Biochemist: A histidine sits in a short loop at one edge of our site on SycN, a type III secretion chaperone from Candidatus Competibacteraceae. Beside it lie a helix and an exposed strand edge.

The target is MNLIDDVLHDFGRHIGIAGLTLDGGTVAGLNFERRGALFFERATDAVLVYLARQTPSHDSAPLERALRCTHYREGHLLPVQAGLLGEDTLVLLARLEERAFSLPVLEKTVTLLTELHDRVAAP

The starting minibinder is MFSKIFKKQNKRLYKVFKKIKKEDPDFTAIVVLIFKDDDGKVWLLIFDLNTNEILEPYLKDNIL

The predicted pose of the binder on its target:
Amino acid sequence: MNLIDDVLHDFGRHIGIAGLTLDGGTVAGLNFERRGALFFERATDAVLVYLARQTPSHDSAPLERALRCTHYREGHLLPVQAGLLGEDTLVLLARLEERAFSLPVLEKTVTLLTELHDRVAAP
Amino acid sequence: MFSKIFKKQNKRLYKVFKKIKKEDPDFTAIVVLIFKDDDGKVWLLIFDLNTNEILEPYLKDNIL
């Protein structure tokens, strides 16, 4: 059992999900009704944690808010990158170093991504 | 050339970035984007919109 899978398993247990692991794969995901689609992706010496929500394809204000609220001047706990996938999927991503990957850090990261998405959605 | 391909695949993101740059010329943006290369491989890129540089490429086994 590797450290990443231990942390994901514990995170899953805290939210009522059994067996959350990468289990030798590169990506795992959870679908939340309100929070969005949360993904964990293994990379070299890192875990990518990203949260995806649908955003209106006809309104670019949420995308502008996303670029502004993730700007490095905002001084968040950790860097967050915004992206638009296709026409209607807004992604907020944080890269966590593997050596710093822990349940408390993961929980703070997911909370930050959720809060930023909420700010992006609200005018 | 390279920026043309990214702009085509990420048109709305670039348009919004350029709008902000008009108001704040020093604005920078490091973003996440998906890029499909000529071989059909899909990449998740940490990408600098100001310099058009790939900072971190991640080859995807599956699309988001």

How does it sit there?

Structural biologist: The binder's helix lies along target Leu63, Glu64 and Leu67, the next loop meets that histidine, His71, and its first strand pairs with the target's at Ala82. All structures and outcomes here are computed, with no measurements behind them.

Biochemist: Do Glu56Lys and Asp61Gly in the binder weaken binding?

Structural biologist: No, they are predicted to strengthen it, and this variant becomes the current lead. In the third strand, Glu56 has a salt bridge to target Arg95, which Lys56 replaces with contact between like charges, hardly an obvious gain. In the following loop, Asp61 only grazes the target, whereas Gly61 makes a backbone hydrogen bond to target Glu41. Flexibility and one less acid near that glutamate may help, but the two effects can't be separated.

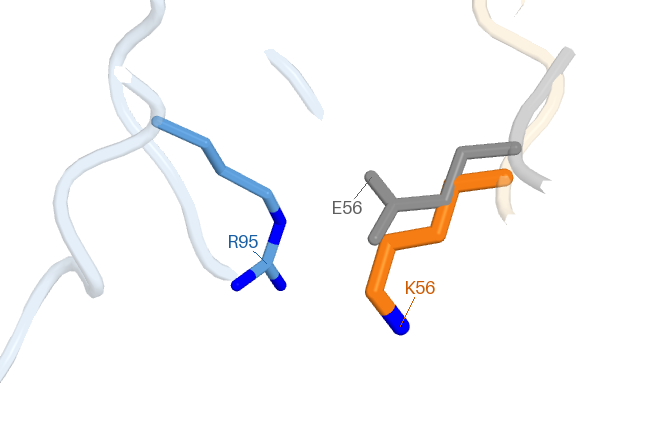
Glu56Lys beside target Arg95, with the old side chain gray, the new one orange and target residues blue. In every panel, a dashed line is a polar contact in that particular model; a bond that most other predictions lack is treated as absent in the text.

Biochemist: How do Val16Ile and Leu59Asn affect recognition of the target?

Structural biologist: Predicted recognition suffers, so neither is kept. Helical Val16 rests against target Leu63, Glu64 and Leu67, and the larger isoleucine also reaches Ser60. Loop residue 59 gives up a faint contact with target Glu41, and the nearby Gly61 hydrogen bond goes too, which may outweigh the added packing.

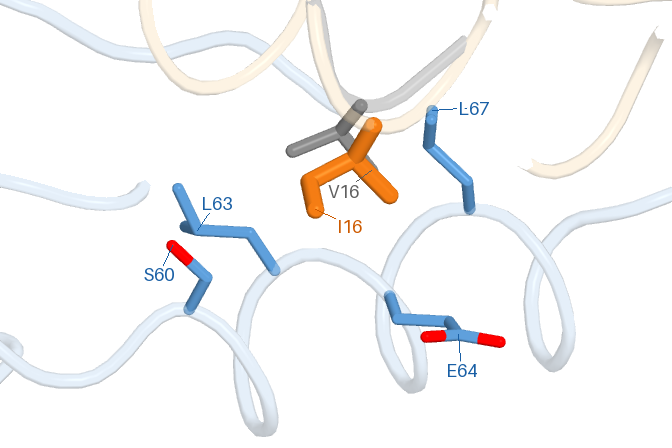
Val16Ile with target Ser60, Leu63, Glu64 and Leu67.

Biochemist: What outcome is expected for Leu13Phe with Asp26Glu?

Structural biologist: Binding is likely improved, and this becomes the current lead, keeping the earlier pair of changes. Leu13, on the helix, touches target Leu63 and Leu67. Phenylalanine holds these and extends to Ala82, Gly83 and Leu84, spanning the target's helix and strand. In the loop, Glu26 just brushes target Arg73, where aspartate had no steady contact. Binder Ile5 and Lys8 also engage target Glu87. Better hydrophobic filling is a plausible cause, though the ring isn't tested alone.

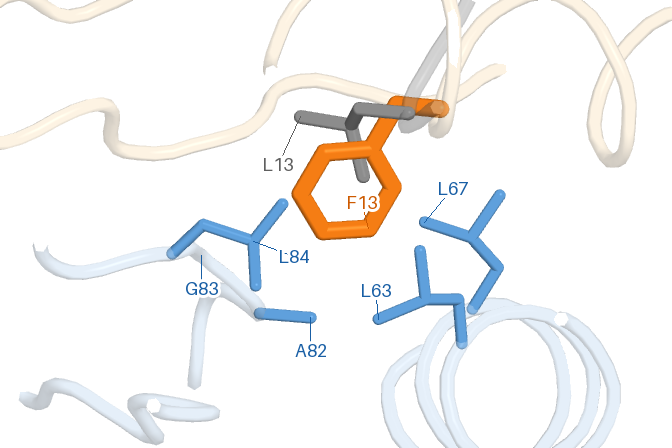
Leu13Phe among target Leu63, Leu67, Ala82, Gly83 and Leu84.

Biochemist: Consider Lys8Arg with Ala29Glu. Do they raise, lower or preserve binding?

Structural biologist: They lower it sharply in the prediction. Helical Lys8 forms a salt bridge with target Glu87, which arginine fails to keep despite its charge. Just before the first strand, Ala29 grazes target Leu67, while Glu29 lies against Leu67 and His71 and hydrogen-bonds to Thr70. Putting a charge against leucine may be costly. The current lead stands.

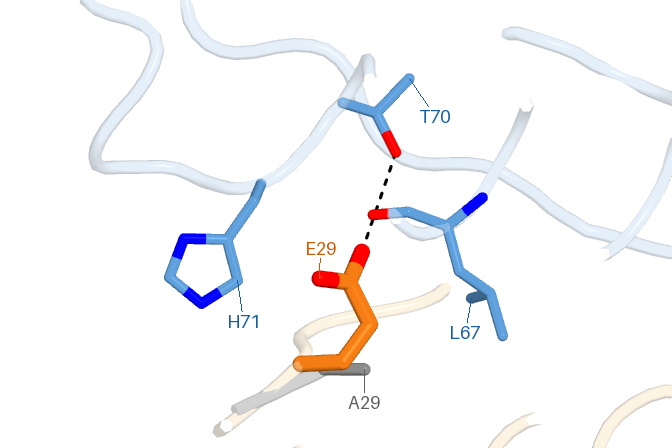
Ala29Glu with target Leu67, Thr70 and His71.

Biochemist: Do Val16Ala and Lys18Asp sacrifice binding strength?

Structural biologist: Yes, predicted strength falls, so both are dropped. Alanine keeps target Leu63 and Glu64 but no longer reaches Ser60, and helix position 18 has no steady contact either way. Valine may be a good fit, though neither its larger nor its smaller replacement comes alone.

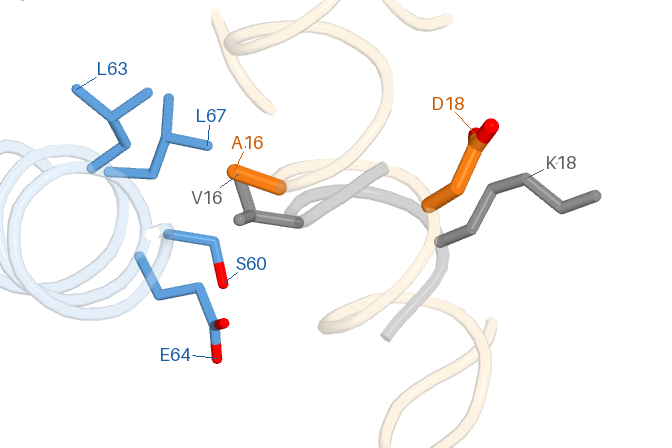
Val16Ala and Lys18Asp, with target Ser60, Leu63, Glu64 and Leu67.

Biochemist: Does Phe17Tyr with Lys19His weaken binding?

Structural biologist: Yes, considerably, according to the model, and the current lead stays. Both sit on the helix. Either ring at 17 only skims target Leu67. Lys19, however, forms a salt bridge with target Glu64, which the shorter, mostly neutral histidine hardly reaches. That lost charge pair probably contributes.

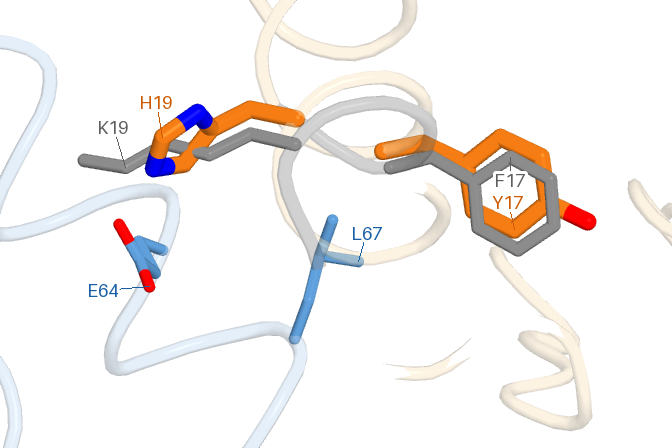
Lys19His and Phe17Tyr, with target Glu64 and Leu67.

Biochemist: Help me understand what Ser3Pro and Leu64Phe do to recognition.

Structural biologist: It suffers badly in the prediction, so neither is retained. Position 3, ahead of the helix, has no steady contact before or after. The terminal Leu64 has none in the current lead, while phenylalanine nestles against target Phe39, Tyr50, Leu85 and Val91. That doesn't explain the decline. Binder Ile5 and Lys8 do let go of the target's Gly86–Glu87 loop, but that also happens after unrelated changes, so it needn't implicate proline.

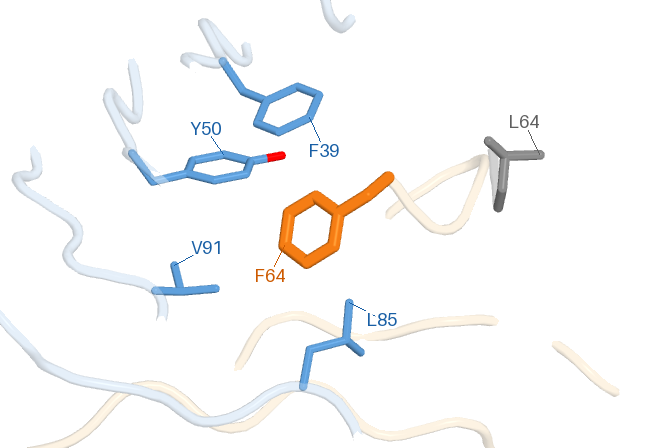
Leu64Phe with target Phe39, Tyr50, Leu85 and Val91, the old binder overlaid on the new pose.

Biochemist: How should Gln9Asn with Ile30His compare with the current lead?

Structural biologist: Binding is likely much impaired, and the variant is set aside. From the helix, Gln9 hydrogen-bonds to the backbone of target Leu84 and Gly86. Asparagine has the same amide on a shorter arm and here only brushes Leu84. Position 30, in the first strand, skims target Gln81 and Ala82 either way, so the lost hydrogen bonds are the more visible cost.

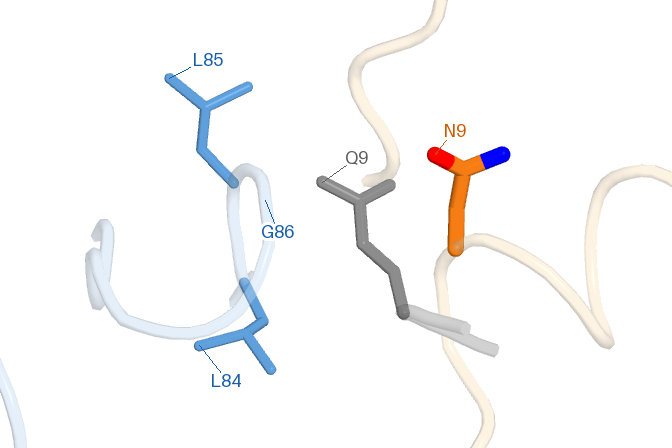
Gln9Asn beside target Leu84, Leu85 and Gly86.

Biochemist: Take Phe13Leu with Phe27Arg. Is binding raised, lowered or preserved?

Structural biologist: It is predicted to be greatly lowered, so both phenylalanines stay. Leucine retreats to target Leu63 and Leu67, leaving the strand. In the loop, Phe27 covers target Leu67, Arg68 and His71. Arginine keeps His71 but swaps the other packing for hydrogen bonds to the backbone. Both changes remove hydrophobic cover, and either could be responsible.

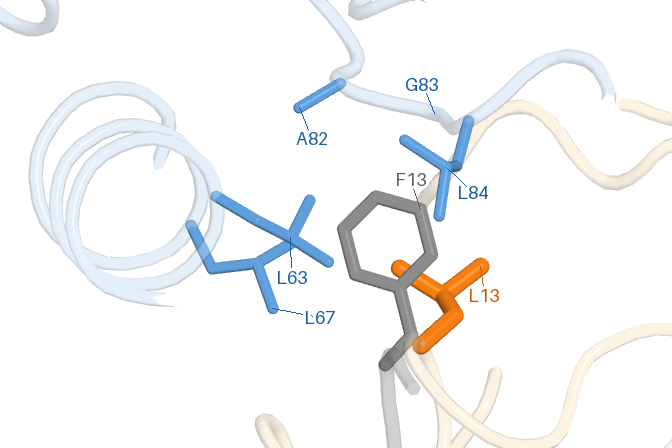
Phe13Leu among target Leu63, Leu67, Ala82, Gly83 and Leu84.

Biochemist: Is any strength given up with Gln9Lys and Leu33Ile?

Structural biologist: Yes, a great deal in the model, and neither goes forward. Lys9 only grazes target Leu84 and Glu87, losing glutamine's hydrogen bonds to the backbone. Strand position 33 touches target Leu84 lightly with either side chain. A positive charge seems a poor substitute for a well-placed amide, even near a glutamate.

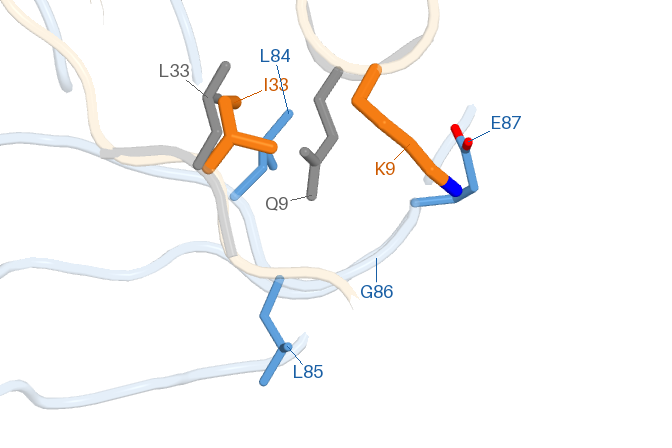
Gln9Lys and Leu33Ile, with target Leu84, Leu85, Gly86 and Glu87.

Biochemist: Would Phe17His and Tyr58Arg weaken binding?

Structural biologist: Yes, predicted binding is much weaker, leaving the current lead in place. His17 skims target Leu67 just as phenylalanine does. Loop residue Tyr58 has no steady contact, and arginine merely brushes target Ala43 and Arg95. These contacts explain little. Like charges might repel, or Phe17 might support the binder's own fold, since both variants replacing it fare badly.

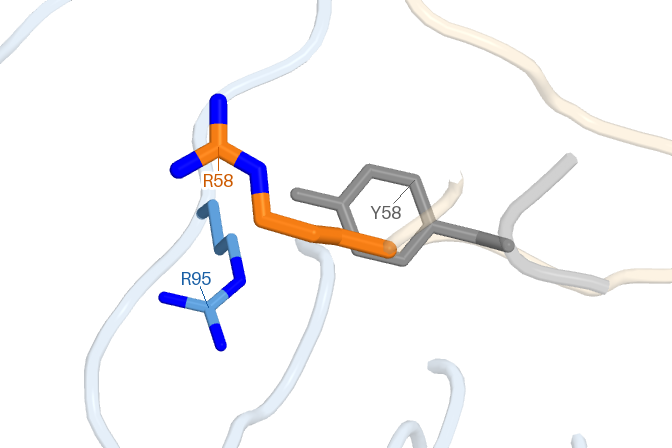
Tyr58Arg near target Arg95.

Biochemist: What happens to recognition with Ile5Glu and Phe27Tyr?

Structural biologist: It is expected to suffer, so both are discarded. Early in the helix, Ile5 lies against target Gly86 and Glu87. Glutamate hydrogen-bonds to the Gly86 backbone but leaves Glu87, perhaps repelled. Tyr27 keeps target His71 and hydrogen-bonds to the Leu67 backbone, yet loses the packing on Leu67 and Arg68. As with arginine there, a polar bond may not repay lost packing.

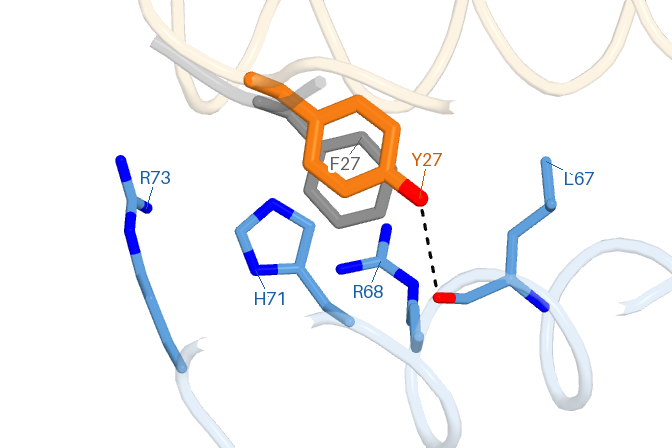
Phe27Tyr with target Leu67, Arg68, His71 and Arg73.

Biochemist: Give me the expected outcome for Arg12Asn with Ile20Asn.

Structural biologist: Binding is likely far poorer than in the current lead, which stays. Helical Arg12 hydrogen-bonds to the backbone of target Pro56, Ser57, Asp59 and Glu87, tying two loops together. Asparagine merely grazes target Leu63. Farther along, Ile20 lies against target Glu64, Leu67 and Arg68, whereas Asn20 offers only hydrogen bonds to Glu64 and Arg68. The variant loses both a polar network and a hydrophobic contact, and each may matter.

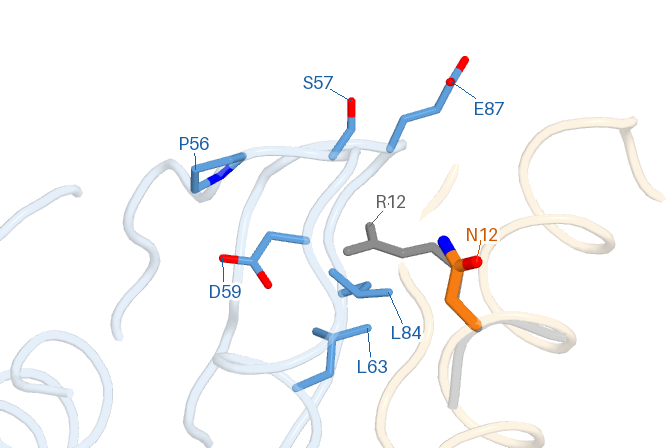
Arg12Asn with target Pro56, Ser57, Asp59, Leu63, Leu84 and Glu87.

Biochemist: Consider Gln9Asn with Arg12Lys. Which way does binding go?

Structural biologist: Down, in the prediction, so neither is adopted. This time Asn9 keeps contact with target Leu84 and the hydrogen bond to Gly86, losing the one to Leu84. Lys12 holds target Leu63 and the Glu87 backbone but releases Pro56, Ser57 and Asp59. Arginine's broad guanidinium group can probably bridge backbone oxygens that lysine's single amine can't.

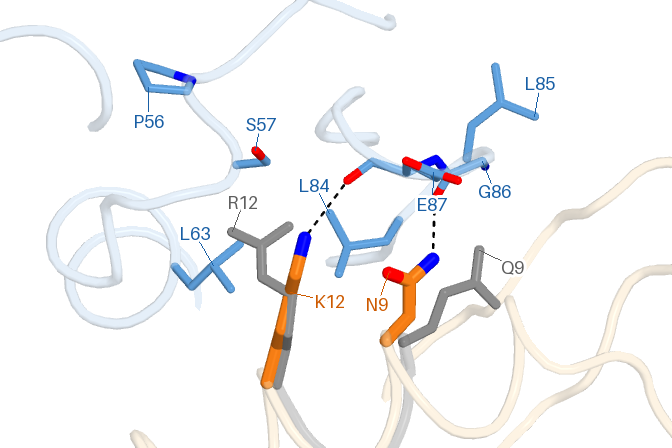
Arg12Lys and Gln9Asn, with target Pro56, Ser57, Leu63 and Leu84 through Glu87.

Biochemist: Do Phe27Ala and Val31Glu cost binding strength?

Structural biologist: Yes, the predicted loss is large, and the variant is dropped. Alanine loses all of the ring's contacts with target Leu67, Arg68 and His71. In the first strand, Val31 lightly touches target Leu67 and Ala82, while glutamate makes no steady contact. The binder also shifts on the target, perhaps because this end has lost its hydrophobic footing.

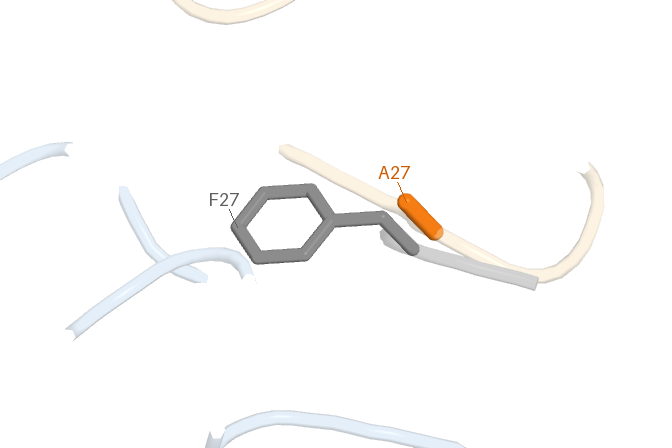
Phe27Ala, with the old binder overlaid on the new pose and no target residue close enough to draw.

Biochemist: Do Ile5Asn and Ile34Trp weaken binding?

Structural biologist: Yes, markedly in the model, so both isoleucines stay. Asn5 loses hold of target Gly86 and Glu87. Ile34, in the first strand, rests on target Tyr50 and Leu85 and pairs backbone to backbone with Leu84 and Gly86. Tryptophan touches target Leu84, Leu85 and Val91, but the pairing disappears. Its bulk may push the strands out of alignment.

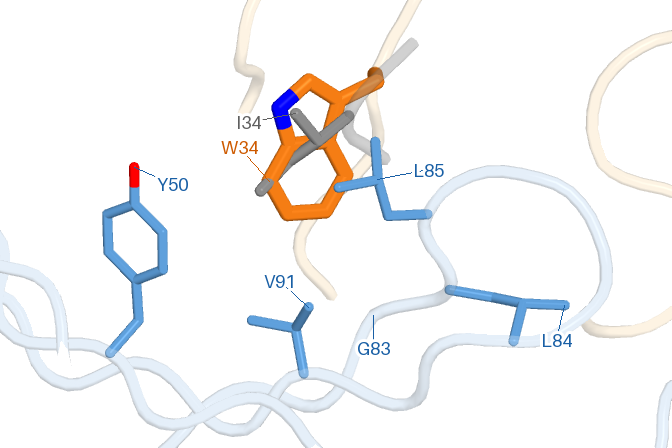
Ile34Trp with target Tyr50, Gly83, Leu84, Leu85 and Val91.

Biochemist: How is recognition affected by Val32Phe and Tyr58Glu?

Structural biologist: Computed recognition declines, and the current lead holds. Val32 touches target Leu93 and pairs with the backbone of Ala82 and Leu84. Phenylalanine spreads onto target Tyr50, Gln81, Ala82, Gly83 and Val91 as well, but loses the Leu84 pairing. Glu58, unlike tyrosine, hydrogen-bonds to target Thr44 and forms a salt bridge with Arg95. I infer that intact strand pairing may matter more than these additions.

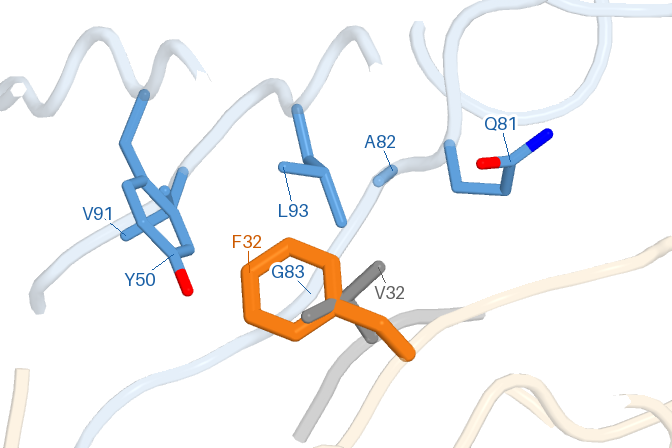
Val32Phe with target Tyr50, Gln81, Ala82, Gly83, Val91 and Leu93.

Biochemist: What do you expect from Lys8Asn with Ile34Lys?

Structural biologist: Binding is likely impaired, so neither is carried forward. Neutral Asn8 loses the salt bridge to target Glu87. Lys34 only brushes target Leu85, giving up Tyr50 and the backbone pairing. Since tryptophan also loses that pairing, this spot may prefer a compact, branched hydrophobic residue suited to a strand.

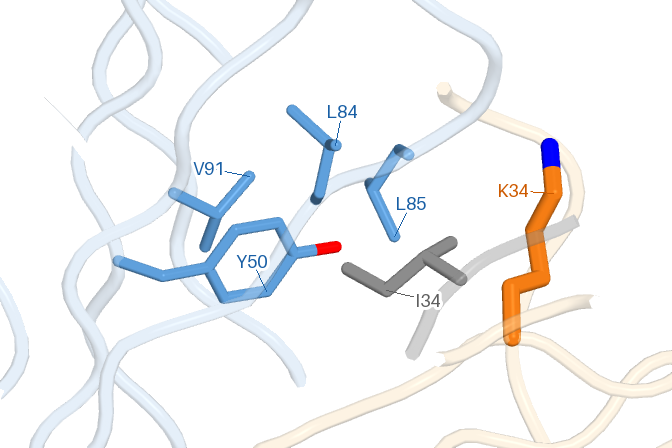
Ile34Lys with target Tyr50, Leu84, Leu85 and Val91.

Biochemist: Take Ile5Tyr with Glu23Asp. Do they raise, lower or preserve binding?

Structural biologist: They lower predicted binding, and both are dropped. Tyr5 doesn't keep isoleucine's contact with target Gly86 and Glu87. At the helix's far end, Glu23 forms a salt bridge with target Arg68, despite lying near Glu64. Aspartate makes no steady contact, presumably because it is too short.

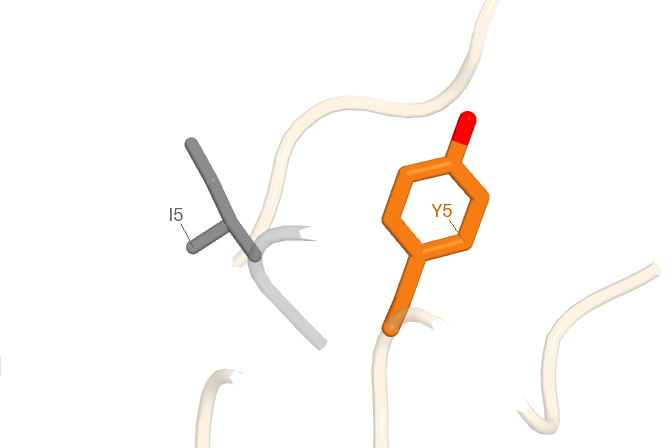
Ile5Tyr, with the old binder overlaid on the new pose and no target residue close enough to draw.

Biochemist: Which design comes out best overall?

Structural biologist: The one carrying Leu13Phe, Asp26Glu, Glu56Lys and Asp61Gly. It is predicted to bind better than the start, with a confidently modelled interface.

Its sequence is MFSKIFKKQNKRFYKVFKKIKKEDPEFTAIVVLIFKDDDGKVWLLIFDLNTNEILKPYLKGNIL

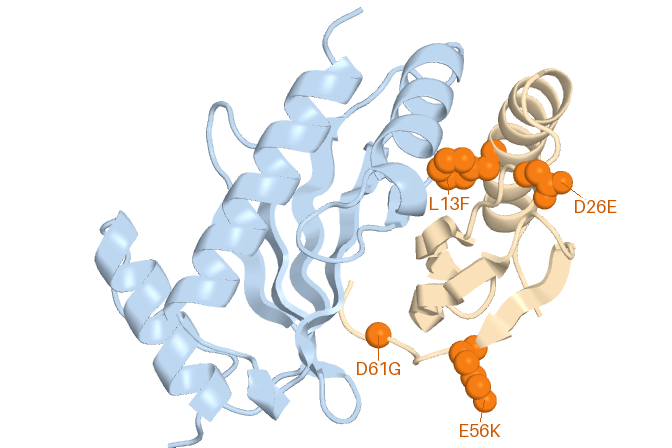
The final complex, with the target pale blue, the binder pale orange and side chains that differ from the start as orange spheres.

Biochemist: So what does this target want from a binder?

Structural biologist: The changes come in pairs, so individual preferences are inferences. The predictions favor hydrophobic cover along the target's helix: binder Phe13 reaching from Leu63 and Leu67 to the strand, Val16 and Ile20 beside it, and Phe27 over Leu67, Arg68 and His71. They favor compact, branched side chains at binder positions 32 and 34, with the backbone paired to target Ala82, Leu84 and Gly86.

Around that core, they favor binder Ile5 against the target's Gly86 loop, and polar side chains with enough reach. Binder Gln9 and Arg12 hold the target's backbone, while Lys8, Lys19 and Glu23 pair with target Glu87, Glu64 and Arg68 respectively.

They disfavor shortening those polar side chains, assuming lysine and arginine are interchangeable, trading hydrophobic packing for polar bonds, and adding bulk or charge that disturbs the paired strand.